User: What stands out on this target, a lipocalin-like domain-containing protein from leotiomyceta fungi, is a lysine set among greasy strand residues. The binder is a nanobody, a single antibody domain that binds mainly through three loops, CDR1 to CDR3. Here are the two chains, each numbered sequentially from its first residue.
Target sequence: MERPKSLRSQLTGSWSLESYYAYLPKDPSDIYHPMGPNATGIIMYEIERNGSPMYTSDGYMSAQLCNPEPSSTAAQPYIAYTGAFWLDEAGDEKGPLLHHQMRDSNLSALRGDVQRRLMKITDENDGSRYLTLAPEGPMVIGPDGLERVLVVRWKRLEDNSDGLRSHPSKDVGGKL
Starting binder sequence: EVQLVESGGGLVQAGGSLRLSCVASGITISDSIMAWYRQPPGNERDWVATIYFRLTFYADSVKGRFTVSRDNAKNTLYLQMNSLEPEDTATYYCWDQFKKIWGQGTLVTVSS

The predicted pose of the binder on its target:
């Protein structure tokens, strides 16, 4: 399989949530799971070819994250958001910068925000492809008020166009 | 078959400098979150520095004296340690966050 050169073309498609946790630098075994240790999810990126010529976005994205073992009390059991995305490949010293317009979300605090993510696409020796998304630094997340490094990794989903024309999407979620 | 191998430790006088290396195999360090930790004699392992994309973070005790960096062509993580103090005496370990793998460590002894 010949791999496309552009970062945008590599990003296009569907990705399954592989990891979503925040660790404490002082003790990397001290891990906080914002959506539980077995969170699942899908994020999809599609380039819009017939969009507005005045629009600077590269296309649209949609994300869903699910905690399969939801608590009744505190954490969001499901996170969904959709909106435009665009990729600034020039970036700054930090590398490429991916923007998620949080147009619609089940979380009102996300709506209207533009989420900025450092991003990297990597290939593993077994043929798997991963998308790593990260905030632009450590963040306060979790019950102890300490800064943690958030790790969000997505695994490339295979194209299912061969005979499987549609998968109905479940409710979409994700805090990234 | 992932391996992290530290080197560059040794005996150094207070006020001196030392550069540690961590050569990685079985992973590409530019694709990961890499860190340095240290374990002083008889104490718990302490965080020193993390490199994450092009961001670097440091423990307060080493800020301004230590610099973490990497050379992607050599798949090697570095820790430049300047203005060394006897309290910096420790075994220094390289860590890969994605594979959860430690190196074997390299001893740094800072004499007064």
């Amino acid at each position: 399989m010949e791999r496309p050169k552009s970062l945008r073309s590599q990003l296009t498609g569907s990705w399954s949530l592989e990891s979503y946790y925040a660790y404490l630098p002082k003790d990397p075994s001290d891990i906080y799971h914002p959506m539980g240790p077995n969170a699942t999810g899908i994020i999809m990126y599609e380039i819009e070819r017939n969009g507005s010529p005045m629009y600077t976005s590269d296309g649209y994205m949609s994300a869903q994250l699910c905690n399969p073992e939801p608590s009744s009390t505190a954490a969001q059991p499901y996170i969904a958001y959709t909106g435009a995305f665009w990729l600034d490949e020039a970036g700054d010293e930090k590398g490429p910068l991916l923007h998620h317009q949080m147009r619609d979300s089940n979380l009102s605090a996300l709506r209207g925000d533009v989420q900025r993510r450092l991003m990297k696409i990597t290939d593993e020796n077994d043929g798997s492809r991963y998308l790593t998304l990260a905030p632009e630094g450590p963040m306060v997340i979790g019950p102890d008020g300490l800064e943690r490094v958030l790790v969000v990794r997505w695994k490339r989903l295979e194209d299912n166009s061969d005979g499987l024309r549609s998968h109905p999407s479940k409710d979409v979620g994700g805090k990234l | 078959e992932v391996q992290l191998v530290e080197s560059g430790g040794g005996l150094v006088q207070a006020g001196g400098s030392l550069r540690l290396s961590c050569v990685a195999s079985g992973i590409t360090i530019s694709d990961s979150i890499m860190a340095w930790y240290r374990q002083p004699p008889g104490n718990e392992r302490d965080w020193v520095a993390t490199i994450y994309f092009r961001l670097t973070f440091y423990a307060d005790s080493v800020k301004g004296r230590f610099t973490v960096s990497r050379d992607n062509a050599k798949n090697t993580l570095y820790l430049q340690m300047n203005s060394l103090e006897p309290e910096d005496t420790a075994t220094y370990y390289c860590w890969d966050q994605f594979k959860k793998i430690w190196g074997q460590g390299t001893l740094v002894t800072v004499s007064s």
How does the starting design meet that lysine?

Model: A structure prediction model, not an experiment, produced every structure and binding outcome discussed here. In the starting model, binder Asp31 in CDR1 forms a salt bridge with target Lys120, and binder Phe53 in CDR2 packs over the same lysine and its neighbors. CDR3 reaches target Tyr21, Tyr23, Val151 and Arg153.

User: Take Phe53 first. It covers target Leu118, Met119, Lys120, Thr132 and Ala134. What does the mutation Phe53 to Gln do?

Model: The predicted effect is strongly negative, so the starting design remains the working design. The model no longer finds a reliable placement for the binder. Probably a polar amide is a poor substitute for an aromatic ring on this largely hydrophobic patch.

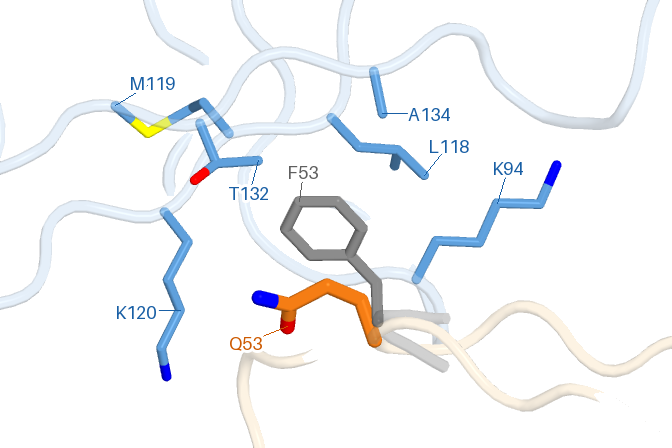
Close-up of Phe53 to Gln laid onto the earlier design's pose, with the old side chain gray, the new one orange, and target residues including Met119, Lys120 and Ala134 blue. Only one of the repeated predictions is pictured each time, with dashes for its possible hydrogen bonds; the text counts only contacts that most of the models share.

User: Two positions along CDR2, binder Leu55 packs on target Leu118 and Glu136. How does Leu55 to Tyr fare?

Model: It is predicted to be highly deleterious, and the working design is unchanged. No dependable pose comes out, so there are no new contacts to read. Tyrosine is larger and more polar than leucine, and may not fit here.

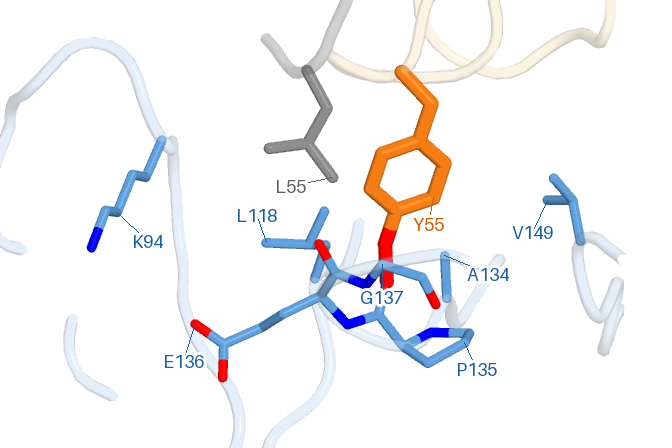
Close-up of Leu55 to Tyr, with target Leu118, Glu136 and neighboring residues.

User: The next design has three mutations: Ile29 to Leu in CDR1, plus Arg54 to Gly and Leu55 to Glu in CDR2. Ile29 has no steady target contact, Arg54 hydrogen-bonds to the backbone of target Glu93 and packs around Lys94, and Leu55 is as before. What happens?

Model: Against the working design, the predicted effect is strongly negative, and none of the three is kept. The binding pose is again uncertain. Glu55 would put a negative charge near target Glu136, a possible source of repulsion, but the mutations came together and the blame can't be assigned.

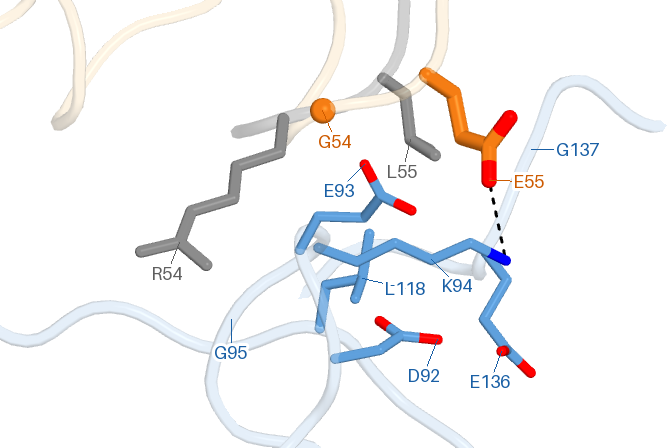
Close-up of Leu55 to Glu and Arg54 to Gly, with target Glu93, Lys94, Leu118 and Glu136.

User: And Arg54 to Gly by itself, giving up that arginine's contacts with target Glu93, Lys94 and Gly95?

Model: This one is predicted to be beneficial, so Gly54 joins the working design. The glycine's backbone now hydrogen-bonds to the backbone of target Lys94, and binder Tyr52 bonds to the backbone of target Pro135. Having no side chain may let the two backbones come close.

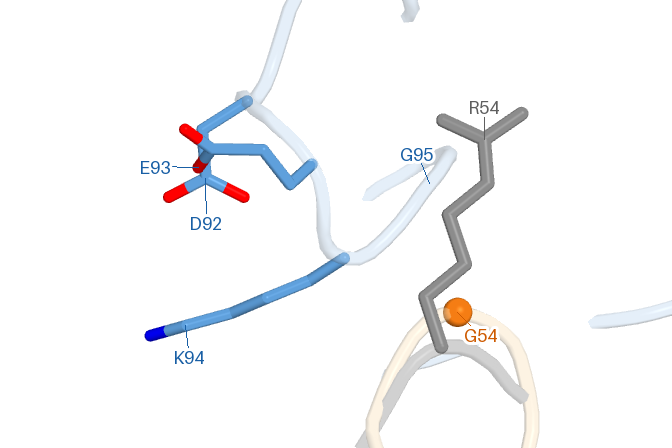
Close-up of Arg54 to Gly, with target Asp92, Glu93, Lys94 and Gly95.

User: Now three at once: Asp31 to Thr, Gly54 to Ala and Phe98 to Arg. Asp31 currently packs on target Thr122, Gly54 pairs with Lys94, and Phe98 in CDR3 packs on Val151 and Arg153. Better or worse?

Model: Much worse: the trio is predicted to be highly deleterious, and the working design stands. The model gives no trustworthy pose. Arg98 would bring a positive charge toward target Arg153, which could repel it, though the other two changes may share the fault.

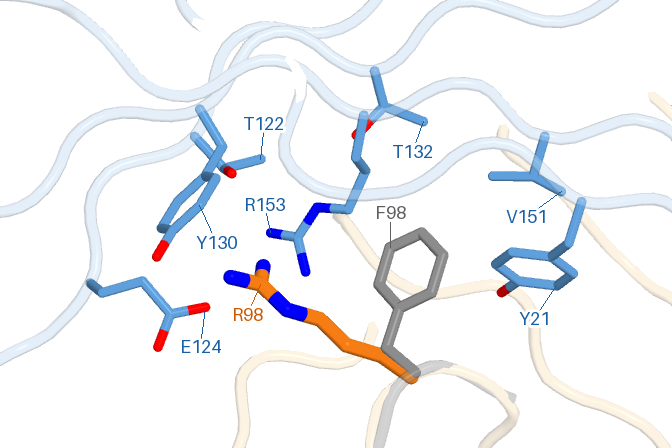
Close-up of Phe98 to Arg laid onto the earlier design's pose, with target Tyr21, Val151 and Arg153.

User: What about the pair Tyr52 to His and Phe98 to Asp? Tyr52 in CDR2 packs on target Ala134 and Val149 and bonds to the backbone of Pro135; Phe98 still packs on Val151 and Arg153.

Model: Together they have a positive predicted effect, and both are carried forward. The pose shifts. His52 hydrogen-bonds to target Tyr23, while Asp98 makes only slight contact with Tyr21. Elsewhere, binder Asp31 regains packing on Lys120 and bonds to Thr132, but Tyr37 and Trp95 lose contacts with Pro28. Polar groups may suit the tyrosines here, but the pair can't be split into separate credits.

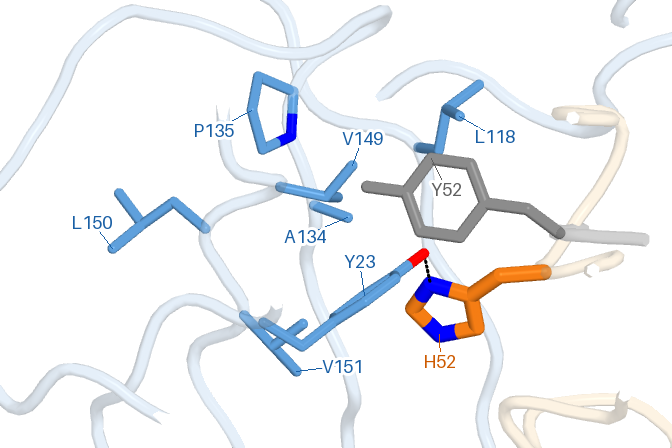
Close-up of Tyr52 to His, with target Tyr23, Ala134, Pro135 and Val149.

User: Next are Gly26 to Tyr in CDR1, with Gly54 to Glu and Phe57 to Lys in CDR2. Gly26 makes a backbone hydrogen bond to target Asn125, Gly54 sits lightly against Glu93 and Lys94, and Phe57 packs on Pro25, Pro138 and Val149. What is the outcome?

Model: The trio's predicted effect is strongly negative, and the working design doesn't change. The binder has no well-defined position in the model. A charged lysine is an unlikely replacement for phenylalanine against prolines and valine, but no single mutation is shown to be the cause.

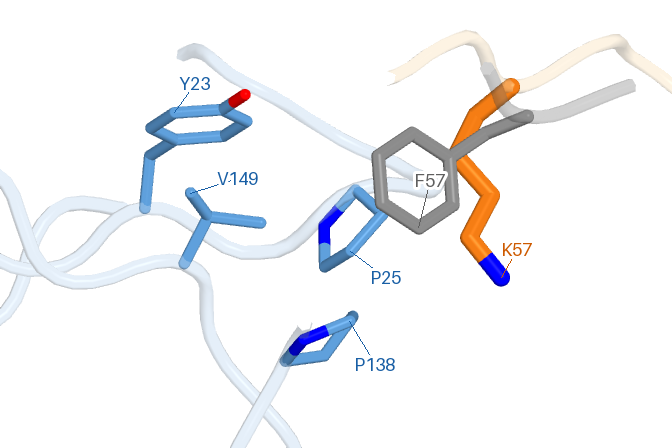
Close-up of Phe57 to Lys, with target Tyr23, Pro25, Pro138 and Val149.

User: Back to position 52, where His now bonds to and packs on target Tyr23. Does His52 to Phe help?

Model: It is predicted to be deleterious, though less severely than the failures so far, and His52 stays. Phe52 packs on target Ala134, Val149 and Val151, but it can't keep the hydrogen bond to Tyr23. Binder Asp31 also loses its contacts with Lys120 and Thr132. The added greasy contact apparently doesn't make up for the lost polar ones.

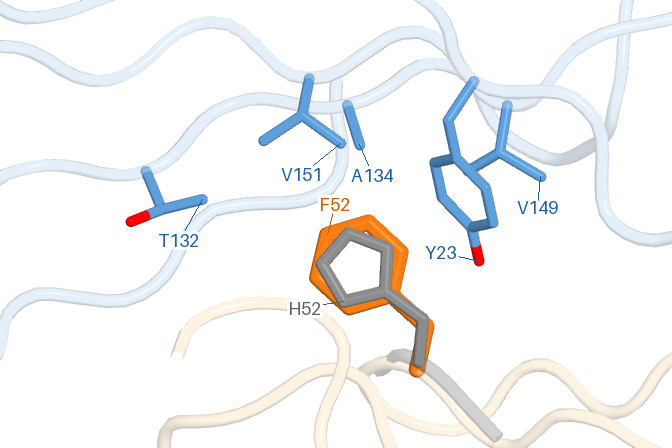
Close-up of His52 to Phe, with target Tyr23, Ala134, Val149 and Val151.

User: Binder Ile33, at the end of CDR1, packs on target Tyr21, Tyr23 and Pro28. What does Ile33 to Glu do there?

Model: The mutation is predicted to be beneficial, and Glu33 enters the working design. It hydrogen-bonds to target Tyr23 and packs on Tyr23 and Val151. Binder Ser30 gains a backbone bond to Lys120, although Asp31 now lies near Glu124, a like charge. The likely gain is a polar partner for the tyrosine's hydroxyl.

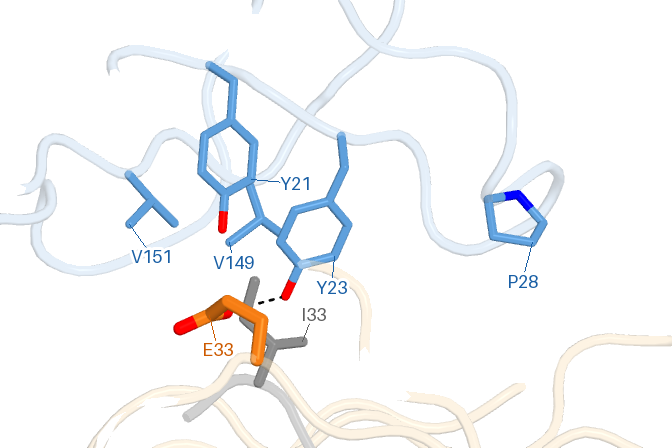
Close-up of Ile33 to Glu, with target Tyr21, Tyr23, Pro28 and Val151.

User: Ser30, also in CDR1, touches the target through that backbone bond to Lys120. How does Ser30 to Trp do?

Model: Its predicted effect is strongly negative, so Ser30 remains. Trp30 keeps the backbone bond and adds packing on target Thr122, yet binder Glu33 loses its hydrogen bond to Tyr23. That loss may contribute, but it hardly explains so large a drop.

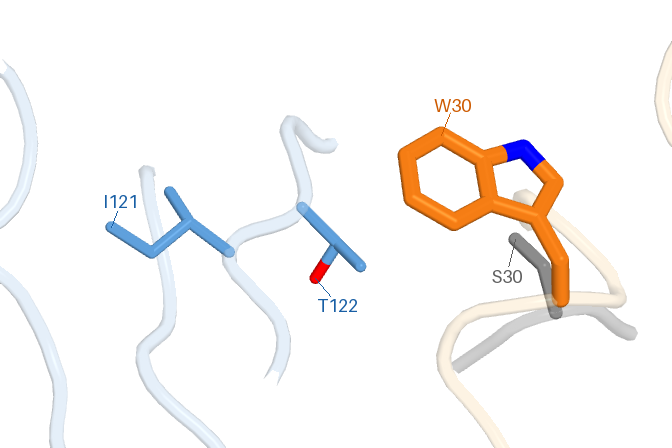
Close-up of Ser30 to Trp, with target Ile121 and Thr122.

User: Thr50, at the start of CDR2, packs on target Tyr23. And Thr50 to Trp?

Model: That is predicted to be highly deleterious, and Thr50 is kept. Trp50 does hydrogen-bond to target Tyr23 and pack on Val149. In exchange, binder Ser30 loses its backbone bond to Lys120 and Asp31 its bond to Thr122. The large side chain may disturb how CDR1 sits.

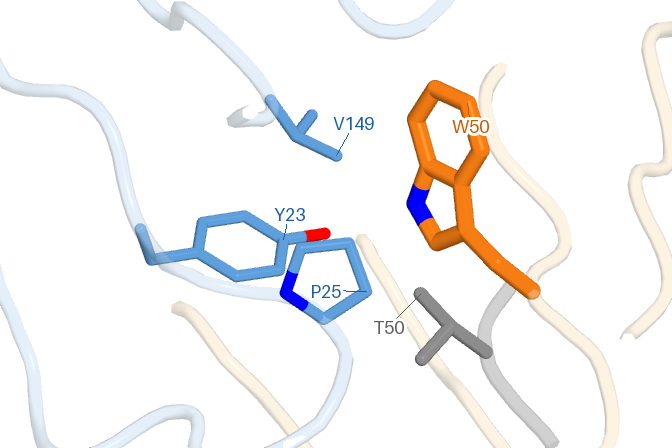
Close-up of Thr50 to Trp, with target Tyr23, Pro25 and Val149.

User: Now a CDR1 triple: Ser30 to Met, Asp31 to Thr and Ser32 to Tyr. Ser30 has its backbone bond to target Lys120, Asp31 bonds to Thr122 but sits near Glu124, and Ser32 only grazes Lys120. What is predicted?

Model: A positive effect, and all three join the working design. Met30 keeps the backbone bond and packs on target Lys120 and Thr122. Thr31 bonds to Thr122 and Glu124, and Tyr32 bonds to Glu124 and packs on Arg153. Binder Thr28 also gains bonds to Asp123 and Glu124. Removing aspartate's negative charge beside Glu124 probably helps, but the triple shares the credit.

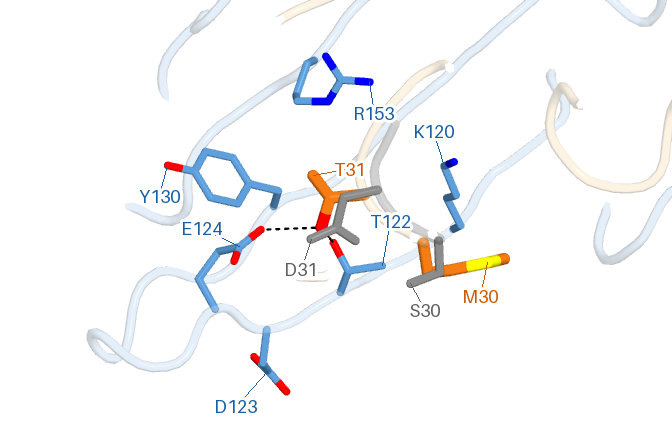
Close-up of Asp31 to Thr and Ser30 to Met, with target Lys120, Thr122, Glu124 and Arg153.

User: Next, Tyr32 to His, Gly54 to Asp and Leu55 to Tyr. Tyr32 holds target Glu124 and Arg153, Gly54 barely meets Glu93 and Lys94, and Leu55 packs on Lys94. How does this design compare?

Model: Far below the working design, which is kept: the combined effect is predicted to be strongly negative. The model can't place the binder with confidence. Tyr55 also failed alone on the starting design, so it is a suspect, but not a proven one.

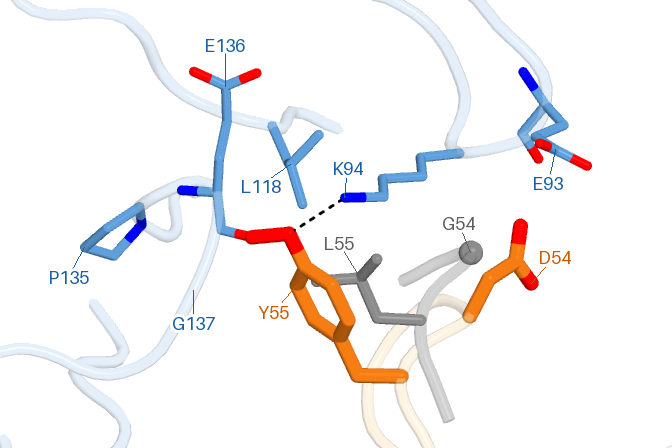
Close-up of Leu55 to Tyr and Gly54 to Asp, with target Glu93, Lys94, Leu118 and Glu136.

User: Another triple: Ile27 to Leu in CDR1, with Phe53 to Trp and Leu55 to His in CDR2. Ile27 barely meets target Glu124, Phe53 covers the patch around Lys120, and Leu55 packs on Lys94. What follows?

Model: The three are predicted to be highly deleterious together, and none is adopted. Trp53 still packs on target Leu118, Met119, Lys120 and Ala134, and His55 bonds to the backbone of Glu136. But the pose shifts, and binder Thr28 loses its bonds to Asp123 and Glu124. Those lost polar contacts may outweigh the new ones; which mutation is responsible is unclear.

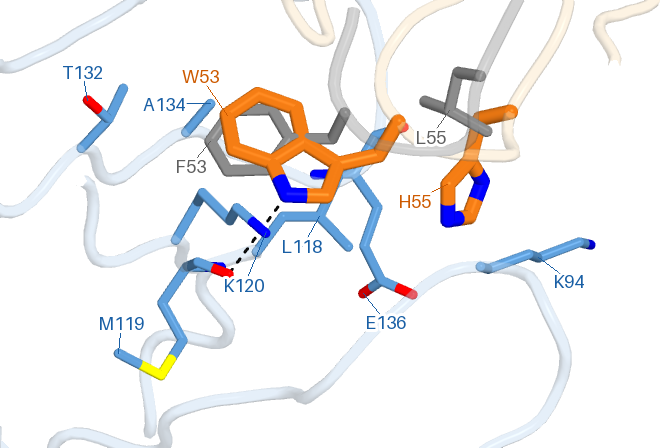
Close-up of Phe53 to Trp and Leu55 to His, with target Lys94, Met119, Lys120 and Glu136.

User: Thr31 now bonds to target Thr122 and Glu124, packs on Tyr130, and makes a backbone bond to Arg153. What does Thr31 to Leu change?

Model: Very little: it is predicted to be neutral, so the working design keeps Thr31. Leu31 packs on target Thr122, Glu124, Tyr130 and Arg153 and retains the backbone bond. Extra packing may roughly balance the lost side-chain hydrogen bonds.

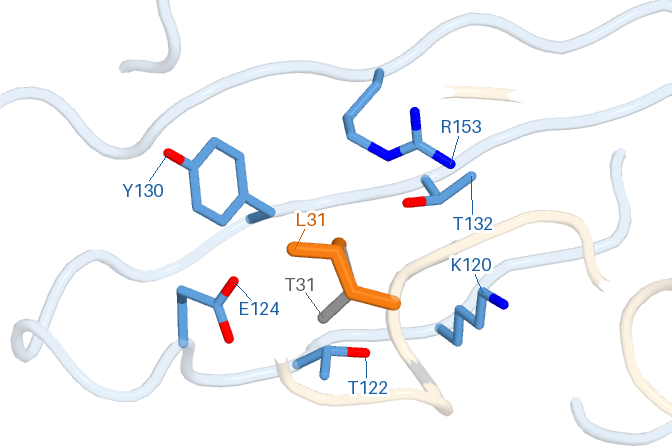
Close-up of Thr31 to Leu, with target Thr122, Glu124, Tyr130 and Arg153.

User: And Thr50 to Ile, at a residue that now only brushes target Tyr23 and Pro25?

Model: The predicted effect is strongly negative, and Thr50 stays. Ile50 packs on target Pro25, and binder Leu55 gains packing on Leu118. Nothing in these contacts explains the drop.

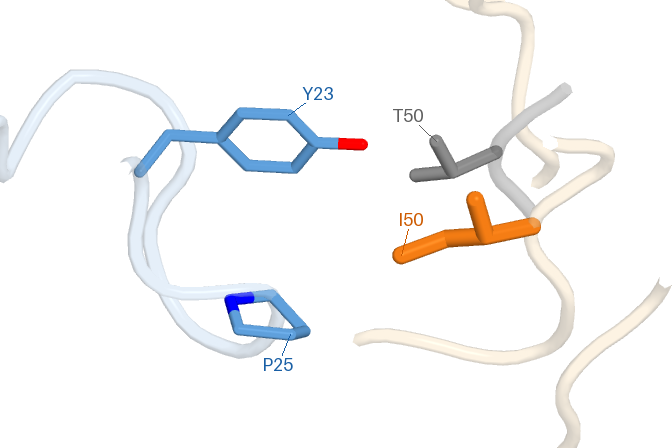
Close-up of Thr50 to Ile, with target Tyr23 and Pro25.

User: Which design is best overall, and what does this target want from a binder?

Model: The best is the working design set by the CDR1 triple. It carries Ser30 to Met, Asp31 to Thr, Ser32 to Tyr, Ile33 to Glu, Tyr52 to His, Arg54 to Gly and Phe98 to Asp, and is predicted to be far better than the start.
Final binder sequence: EVQLVESGGGLVQAGGSLRLSCVASGITIMTYEMAWYRQPPGNERDWVATIHFGLTFYADSVKGRFTVSRDNAKNTLYLQMNSLEPEDTATYYCWDQDKKIWGQGTLVTVSS

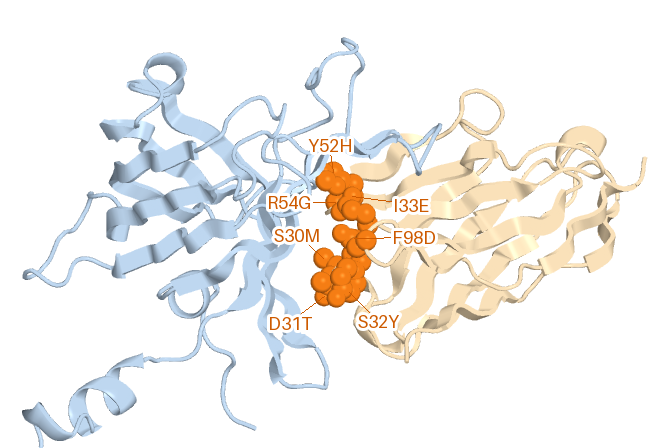
The whole final complex, with the target pale blue, the binder pale orange, and the side chains that differ from the start as orange spheres.

User: So what should a designer take from these predictions?

Model: They favor an aromatic Phe53 over the patch around target Lys120; Gln fails there, while Trp was tried only in company. They favor Leu55 over Tyr, with Glu and His untested alone. Gly54 beats Arg, and Ala, Glu and Asp appear only in failed combinations.

Near target Tyr23, polar side chains do well: Glu33 beats Ile, and His52 beats Phe. Thr50 should stay, since both Trp and Ile are strongly negative. Asp98 forms a salt bridge with target Arg153 in the final model, though its benefit arrived together with His52.

Facing target Thr122 and Glu124, the predictions favor Met30, Thr31 and Tyr32 as a set, with Leu31 about equal to Thr31. Things to avoid are a polar residue at 53, bulk at 50, and Trp at 30. Negative charge near Glu124 and positive charge near Arg153 also look risky, but those two cautions rest on combined mutations.